The starting design is a 63-residue helical minibinder that lies with its first helix across a largely helical face of its target, a DUF86 domain-containing protein from Pseudomonadota. All complexes described here are models, and every binding outcome is predicted from them rather than measured.

Target: MTLKTSNRLPDYLDHMRQAIADAQTFTEGMSPADFMQDRRTQQAVVMSLIVLGEAATKVMDQFPDFAASHAEIPWRNMRGMRNRIAHGYFDINLEVVWDTVQTALPALKNQLGALRPN

Starting design: PPPSPVAVEFLAYMILLRMPRGSIGLLGSPRFQELAREFAARIEAEGEDFTDEDEEEFRRRLA

Modelled complex:
């Protein structure tokens, strides 16, 4: 039984935008060396990436036509990254996590900022 | 259709996530980038997620 009674697409897109903003805020002012020494920030950033991928998954599952019409957004790759983090969290390459936040997330943020859910 | 640059970038990071430290330098490898574009395009065309088998294929072909 589904309890969905309203269009949740704007909510999921906002969750994606917030996850990106959080990851950027958490790492603001840090060097890569700072990040590698800060387990609390590492965990917060990893969680933000998981939230991002989960929200992307919800869009894909519940609004597949929207996802298909915006192929510039890497829906499947975000889900894939979330899955890889969830199944190997303790062994992930934190250097790559850092670089994802610094280089890939700004590009994604720009793409998400251009979307119109209606 | 060609995969978006953002999609290629995310796939590249997804692959590197489980590789040893220092592997981030592979982003500068033309061979790595060529494979990343190929696999990103394949994911879009087939509509299937990147699997462990895909990762093994990528690594084998990178070598």
């Amino acid at each position: 039984m589904t309890l969905k009674t309203s269009n949740r697409l704007p909510d999921y897109l906002d969750h994606m935008r917030q996850a990106i903003a959080d990851a950027q805020t958490f790492t603001e002012g840090m060097s890569p060396a700072d990040f590698m020494q800060d387990r609390r920030t590492q965990q917060a950033v990893v969680m933000s990436l998981i939230v991002l991928g989960e929200a992307a998954t919800k869009v894909m599952d519940q609004f597949p036509d929207f996802a298909a019409s915006h192929a510039e957004i890497p829906w499947r790759n975000m889900r894939g990254m979330r899955n890889r983090i969830a199944h190997g969290y303790f062994d992930i390459n934190l250097e790559v996590v850092w670089d994802t936040v610094q280089t890939a997330l700004p590009a994604l943020k720009n793409q998400l900022g251009a979307l119109r859910p209606n | 259709p060609p995969p978006s640059p953002v999609a290629v970038e995310f796939l590249a990071y997804m692959i590197l996530l489980r590789m040893p430290r220092g592997s981030i330098g592979l982003l500068g490898s033309p061979r790595f980038q060529e494979l990343a574009r190929e696999f990103a395009a394949r994911i879009e065309a087939e509509g299937e997620d990147f699997t462990d088998e895909d990762e093994e294929e990528f690594r084998r072909r990178l070598a």

Along the binder's first helix, V6 and F10 meet a nonpolar patch around target P74 and L108, Y13 reaches target D99 and T103, and M14 rests on target G80, M81 and R84. Binder L16, L17 and I24 gather around target V96, while binder D49 and E55 form salt bridges with target R79 and R84, respectively. Each trial makes one or more swaps in the reference, the best binder so far.

## Trial 1: Position 24

With I24→A, in the second helix, predicted affinity decreases. Isoleucine covers target V96 and D99, whereas alanine only grazes D99, and binder Y13 loses its hydrogen bond to D99. A methyl group is probably too small to cover this surface.

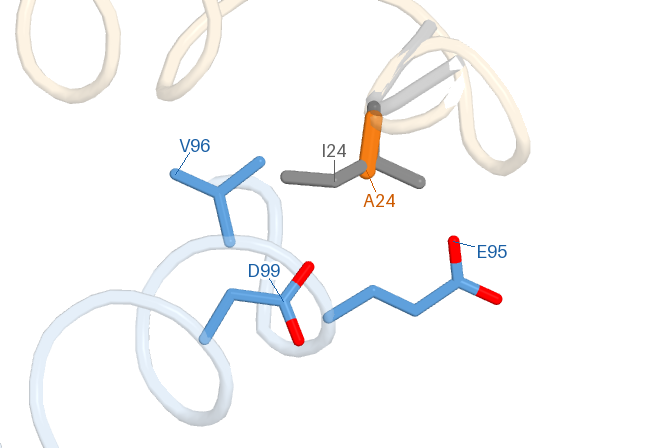
I24→A, with the old side chain in gray, the new one in orange, and target E95, V96 and D99 in blue. Dashes in these pictures mark polar contacts in a single prediction; a bond that most other predictions lack is treated as absent in the text.

## Trial 2: Positions 14, 16 and 49

M14→A/L16→E/D49→S is computed to be strongly unfavorable. The swaps shorten the side chain lying on target M81, put a charge where leucine meets target V96, and remove the acid paired with target R79. The variant cannot be placed reliably on the target, so its contacts are unknown, and no single swap can be blamed.

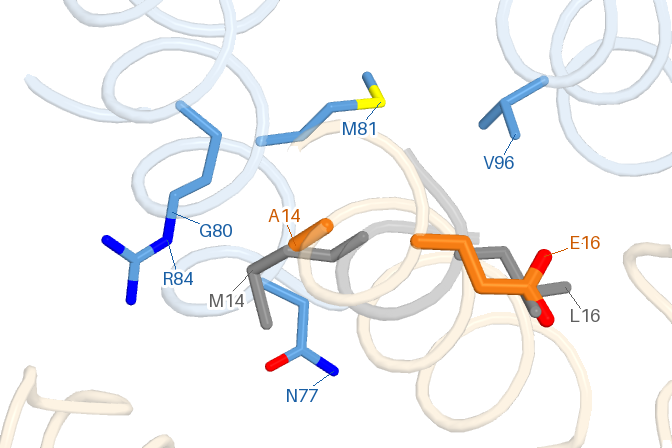
M14→A/L16→E with target G80, M81, R84 and V96.

## Trial 3: Position 17

L17→Q, late in the first helix, leaves predicted affinity essentially unchanged. Leucine contacts target I85, I92 and V96 and shares a backbone hydrogen bond with target N93; glutamine simply lies against N93. The contacts do not explain why this loss is tolerated. The reference keeps leucine.

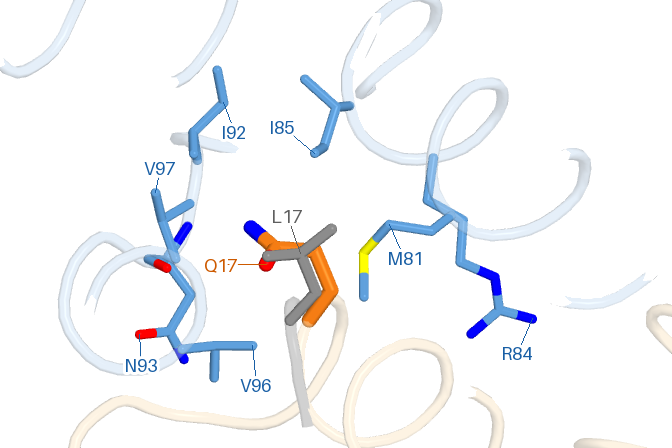
L17→Q among target I85, I92, N93 and V96.

## Trial 4: Position 13

Y13→A comes out ahead in the prediction and becomes the reference. Tyrosine, midway along the first helix, lies on target V96, D99 and A104 and hydrogen-bonds to D99 and T103. Alanine touches target M81 instead, while binder E9 gains a hydrogen bond to the target A104 backbone and binder D52 pairs with target R84. Removing the ring may let the helix settle more comfortably, outweighing the lost bonds.

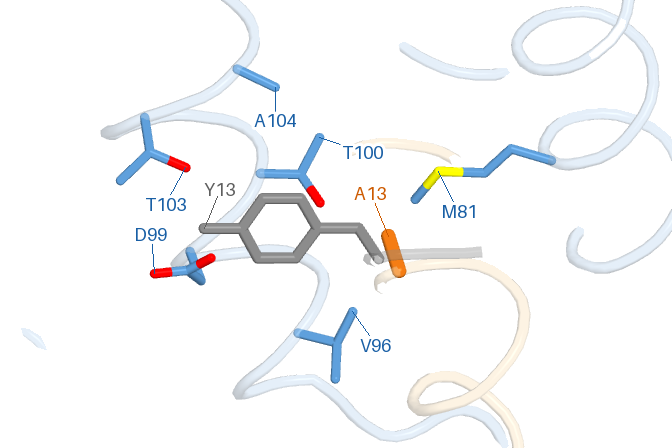
Y13→A with target M81, V96, D99, T103 and A104.

## Trial 5: Position 24

I24→Y is predicted to destabilize the complex greatly. Tyrosine touches and hydrogen-bonds to target D99 but gives up isoleucine's contacts with target E95 and V96. Both alanine and tyrosine lose V96, which suggests that this site suits a medium-sized aliphatic side chain.

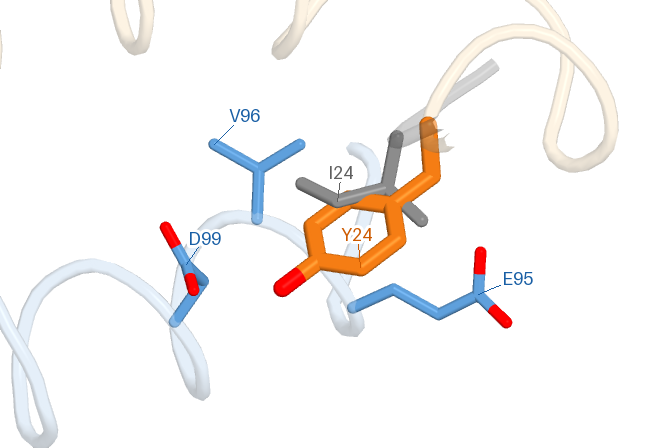
I24→Y beside target E95, V96 and D99.

## Trial 6: Position 9

E9→V, in the first helix, is computed to be neutral and is not retained. Valine still rests on target A104 but cannot make glutamate's hydrogen bond to its backbone. That bond may be worth little, or nonpolar contact may compensate for it.

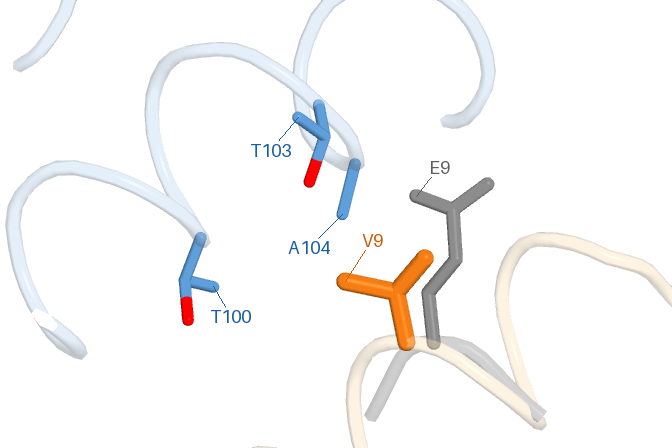
E9→V near target T100, T103 and A104.

## Trial 7: Positions 6, 9 and 19

Predicted affinity decreases sharply with V6→T/E9→R/M19→V. Threonine keeps target P74 but loses A107, arginine hydrogen-bonds to the backbone of target T103 instead of A104, and binder loop residue 19 keeps its backbone bond to target N93. A hydroxyl in the nonpolar patch is one plausible cost, although the swaps are not separated here.

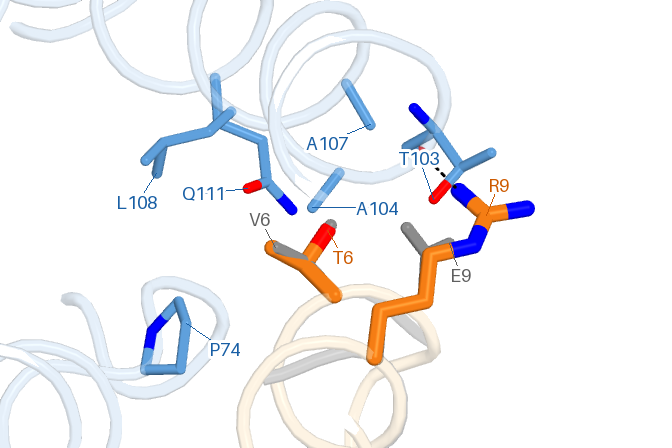
V6→T/E9→R with target P74, T103, A104 and A107.

## Trial 8: Position 49

D49→P, in the loop between the third and fourth helices, comes out far behind in the prediction. The salt bridge to target R79 disappears, and proline finds no lasting contact. Binder G47 also loses its backbone hydrogen bond to target R76, so both the missing charge and a distorted loop may contribute.

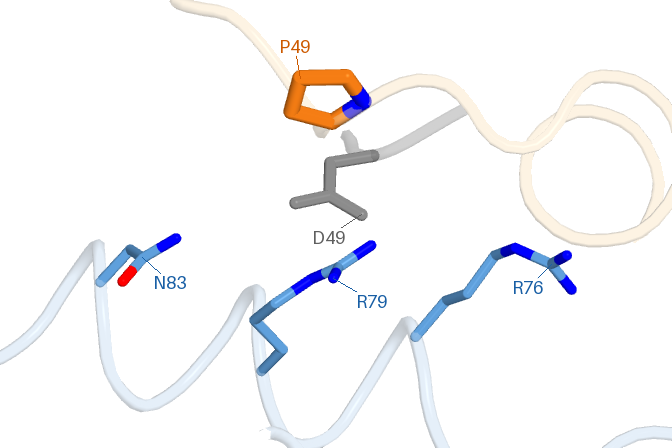
D49→P with target R76, R79 and N83.

## Trial 9: Position 7

The swap A7→Y, early in the first helix, is computed to be unfavorable. The backbone bond to target N77 persists, and the ring adds contact with target P74 and N77. However, binder E9 loses its bond to target A104, and binder A13 leaves target M81. The extra bulk may shift the helix.

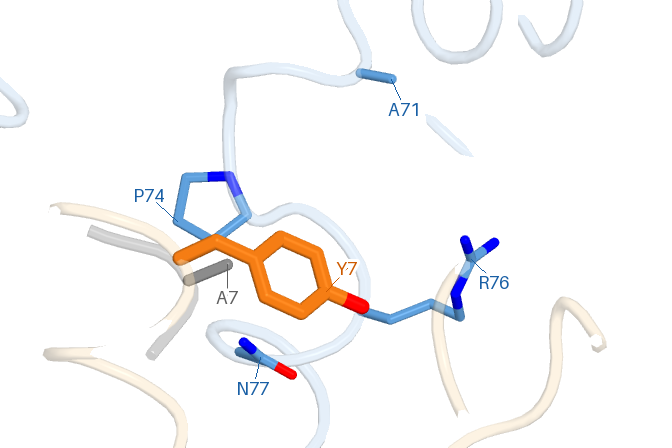
A7→Y near target P74, R76 and N77.

## Trial 10: Positions 9, 14 and 51

With E9→R/M14→L/T51→S, predicted affinity increases, and all three swaps enter the reference. Arginine stays on target A104 while forming a salt bridge with target D99 and a hydrogen bond to T103. Leucine keeps methionine's contacts with target G80, M81 and R84, loses N77, and adds a backbone bond to R84. In the binder loop, S51 gives up threonine's marginal contact with target R84. Pairing a positive charge with target D99 is an attractive explanation, but E9→R also appears in the unfavorable trial 7 and cannot be credited alone.

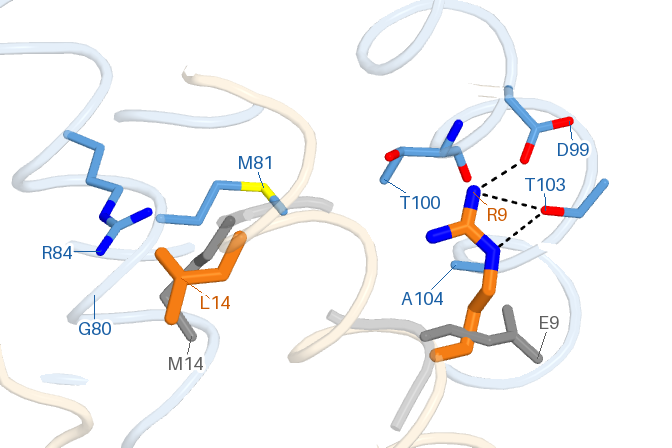
E9→R/M14→L with target G80, M81, R84, D99 and T103.

## Trial 11: Position 55

E55→D, in the fourth helix, comes out level in the prediction, so glutamate stays. The shorter acid still forms the salt bridge with target R84, perhaps because the long, flexible arginine can adjust to it.

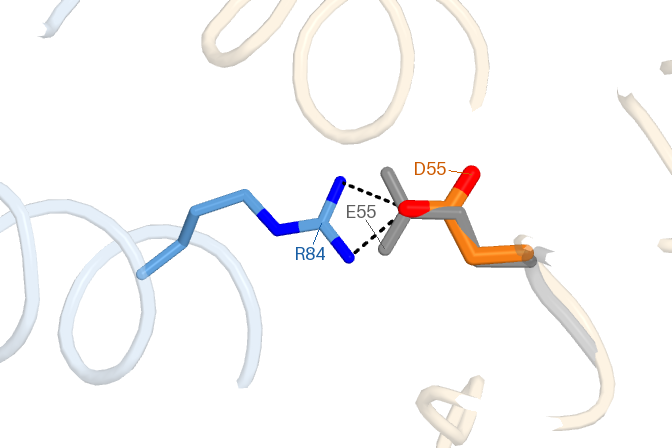
E55→D beside target R84.

## Trial 12: Position 55

E55→Q makes no appreciable difference to predicted affinity and is not adopted. Glutamine replaces the salt bridge with a hydrogen bond and packing against target R84, which binder F50 now also touches. A neutral polar partner apparently serves as well as an acid here.

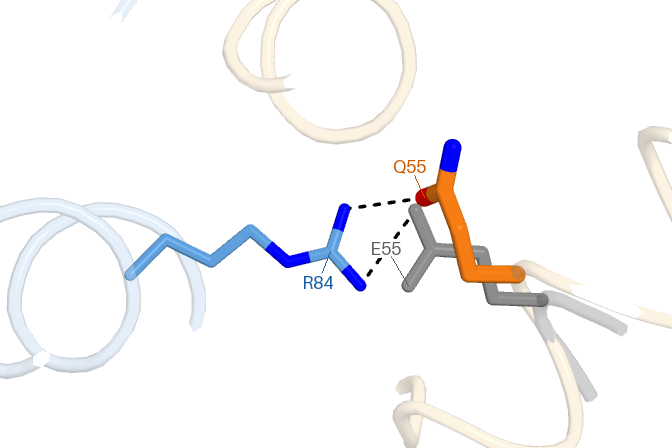
E55→Q beside target R84.

## Trial 13: Positions 10, 19 and 21

F10→V/M19→T/R21→H is predicted to destabilize the complex. Valine touches target P74, N77 and M78 but lacks phenylalanine's reach to M81, A104 and L108. In the binder loop, T19 keeps the backbone bond to target N93, and H21 adds a hydrogen bond to the existing contact with target E95. Loss of the ring seems the likeliest cause, though it is not tested alone.

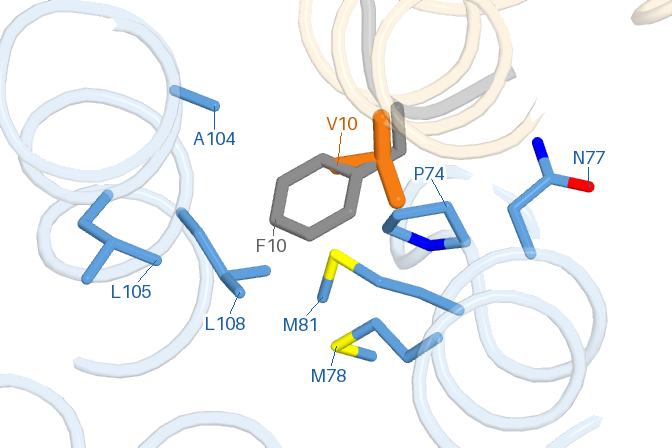
F10→V among target P74, M78, M81, A104 and L108.

## Trial 14: Position 15

I15→V, in the first helix, is predicted to stabilize the complex and joins the reference. Isoleucine only brushes target R84, and valine has no persistent target contact. Elsewhere, binder F50 replaces L14 as a backbone hydrogen-bond partner of target R84, and binder L14 replaces L11 against target N77. The benefit is presumably indirect, since these exchanges do not clearly explain it.

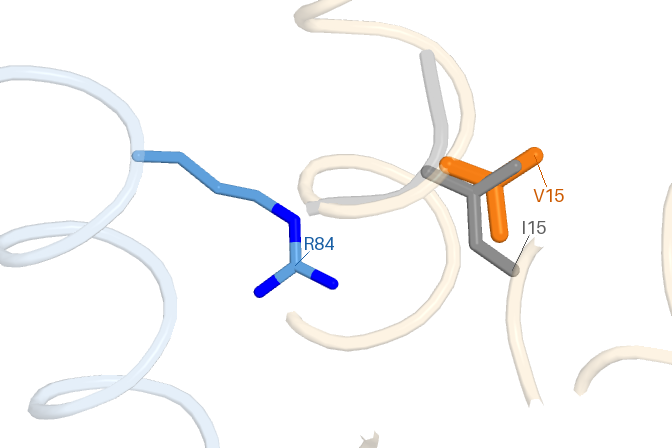
I15→V near target R84.

## Trial 15: Positions 16, 18 and 20

L16→T/R18→W/P20→L falls far behind in the prediction. In the reference, L16 lies on target V96, R18 lies against target R84 despite their like charges, and the P20 backbone bonds to target N93. No dependable arrangement emerges for the variant. Lost nonpolar contact, added bulk or a looser loop could each be responsible.

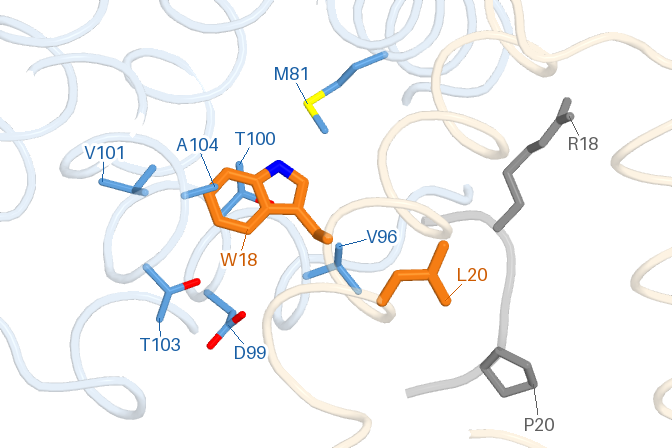
R18→W/P20→L, with the variant laid onto the reference's pose, and target M81, V96, D99, T100 and A104.

## Trial 16: Positions 18, 43 and 49

The combination R18→P/I43→L/D49→A is computed to be highly unfavorable. Proline still touches target R84 but may strain the end of the first helix. Leucine, in the third helix, retains little of isoleucine's contact with target R76, and alanine forfeits the salt bridges to target R76 and R79. Binder G47 again loses its bond to target R76. The result fits a need for aspartate at position 49 without isolating it.

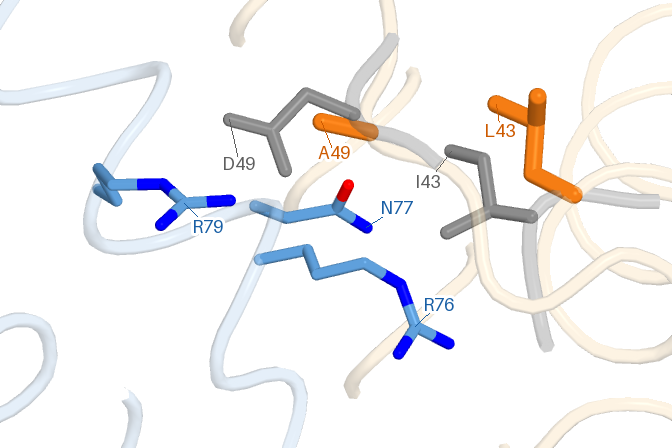
I43→L/D49→A with target R76, N77 and R79.

## Trial 17: Position 14

With L14→W, predicted affinity decreases steeply. Tryptophan stays on target G80 and R84 and gains hydrogen bonds to both, but loses leucine's contacts with target N77 and M81. Binder F50 also loses its bond to target R84. The indole is probably too bulky for a site that accommodates leucine or methionine.

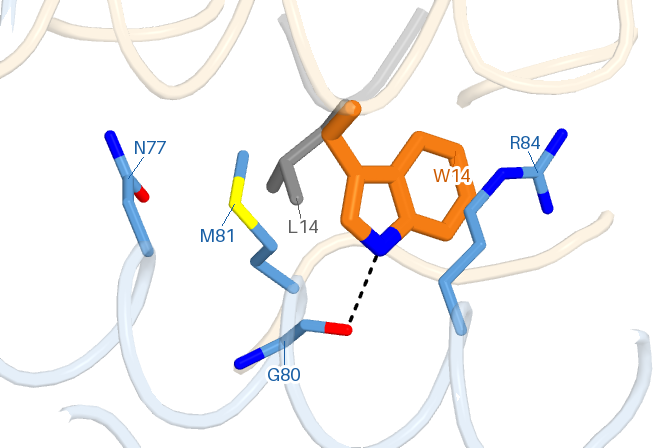
L14→W among target N77, G80, M81 and R84.

## Trial 18: Position 24

I24→L is predicted neither to stabilize nor to destabilize the complex appreciably, and the reference keeps isoleucine. Leucine covers the same target residues, V96 and D99. Set beside alanine and tyrosine, this suggests that size and nonpolar character matter more here than branching.

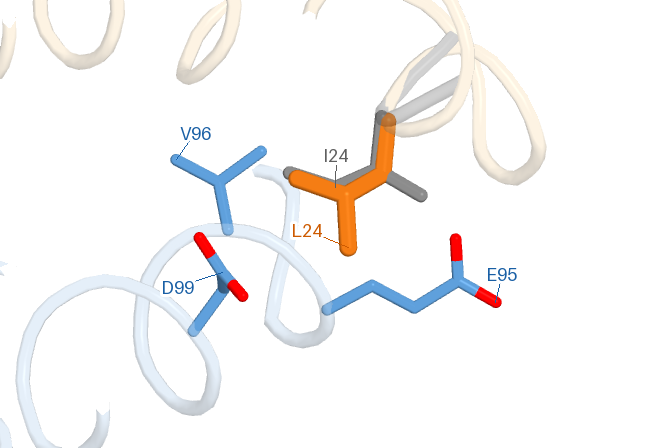
I24→L beside target E95, V96 and D99.

## What the target asks of a binder

The best design is the reference from trial 14, which carries E9→R/Y13→A/M14→L/I15→V/T51→S. It comes out far ahead of the starting design in the prediction, and its interface is modeled with confidence.

Final design: PPPSPVAVRFLAALVLLRMPRGSIGLLGSPRFQELAREFAARIEAEGEDFSDEDEEEFRRRLA

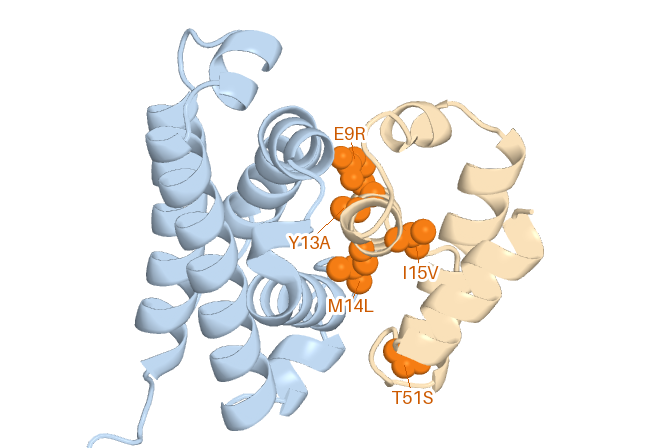
The whole final complex, with the target in pale blue, the binder in pale orange, and side chains that differ from the start as orange spheres.

The predictions favor a first helix whose nonpolar side chains match the available space: binder V6 and an aromatic F10 on the patch around target P74 and L108, a small residue at position 13, and leucine or methionine at position 14 over target G80 and M81. Valine is preferred to isoleucine at binder position 15, apparently indirectly. Position 24 calls for isoleucine or leucine against target V96.

Around this core, the models favor keeping binder D49 opposite target R76 and R79. Every variant lacking it falls far behind, although only proline is tested alone. Binder R9 complements target D99 in the best design, but its separate contribution is unknown. Other binder sites appear more tolerant: position 55 accepts either acid or glutamine beside target R84, and position 17 accepts glutamine.

The predictions argue against large aromatic residues at binder positions 7, 13, 14 and 24, alanine at 24, and proline at 49. On this surface, an extra hydrogen bond does not appear to repay a side chain that fits poorly.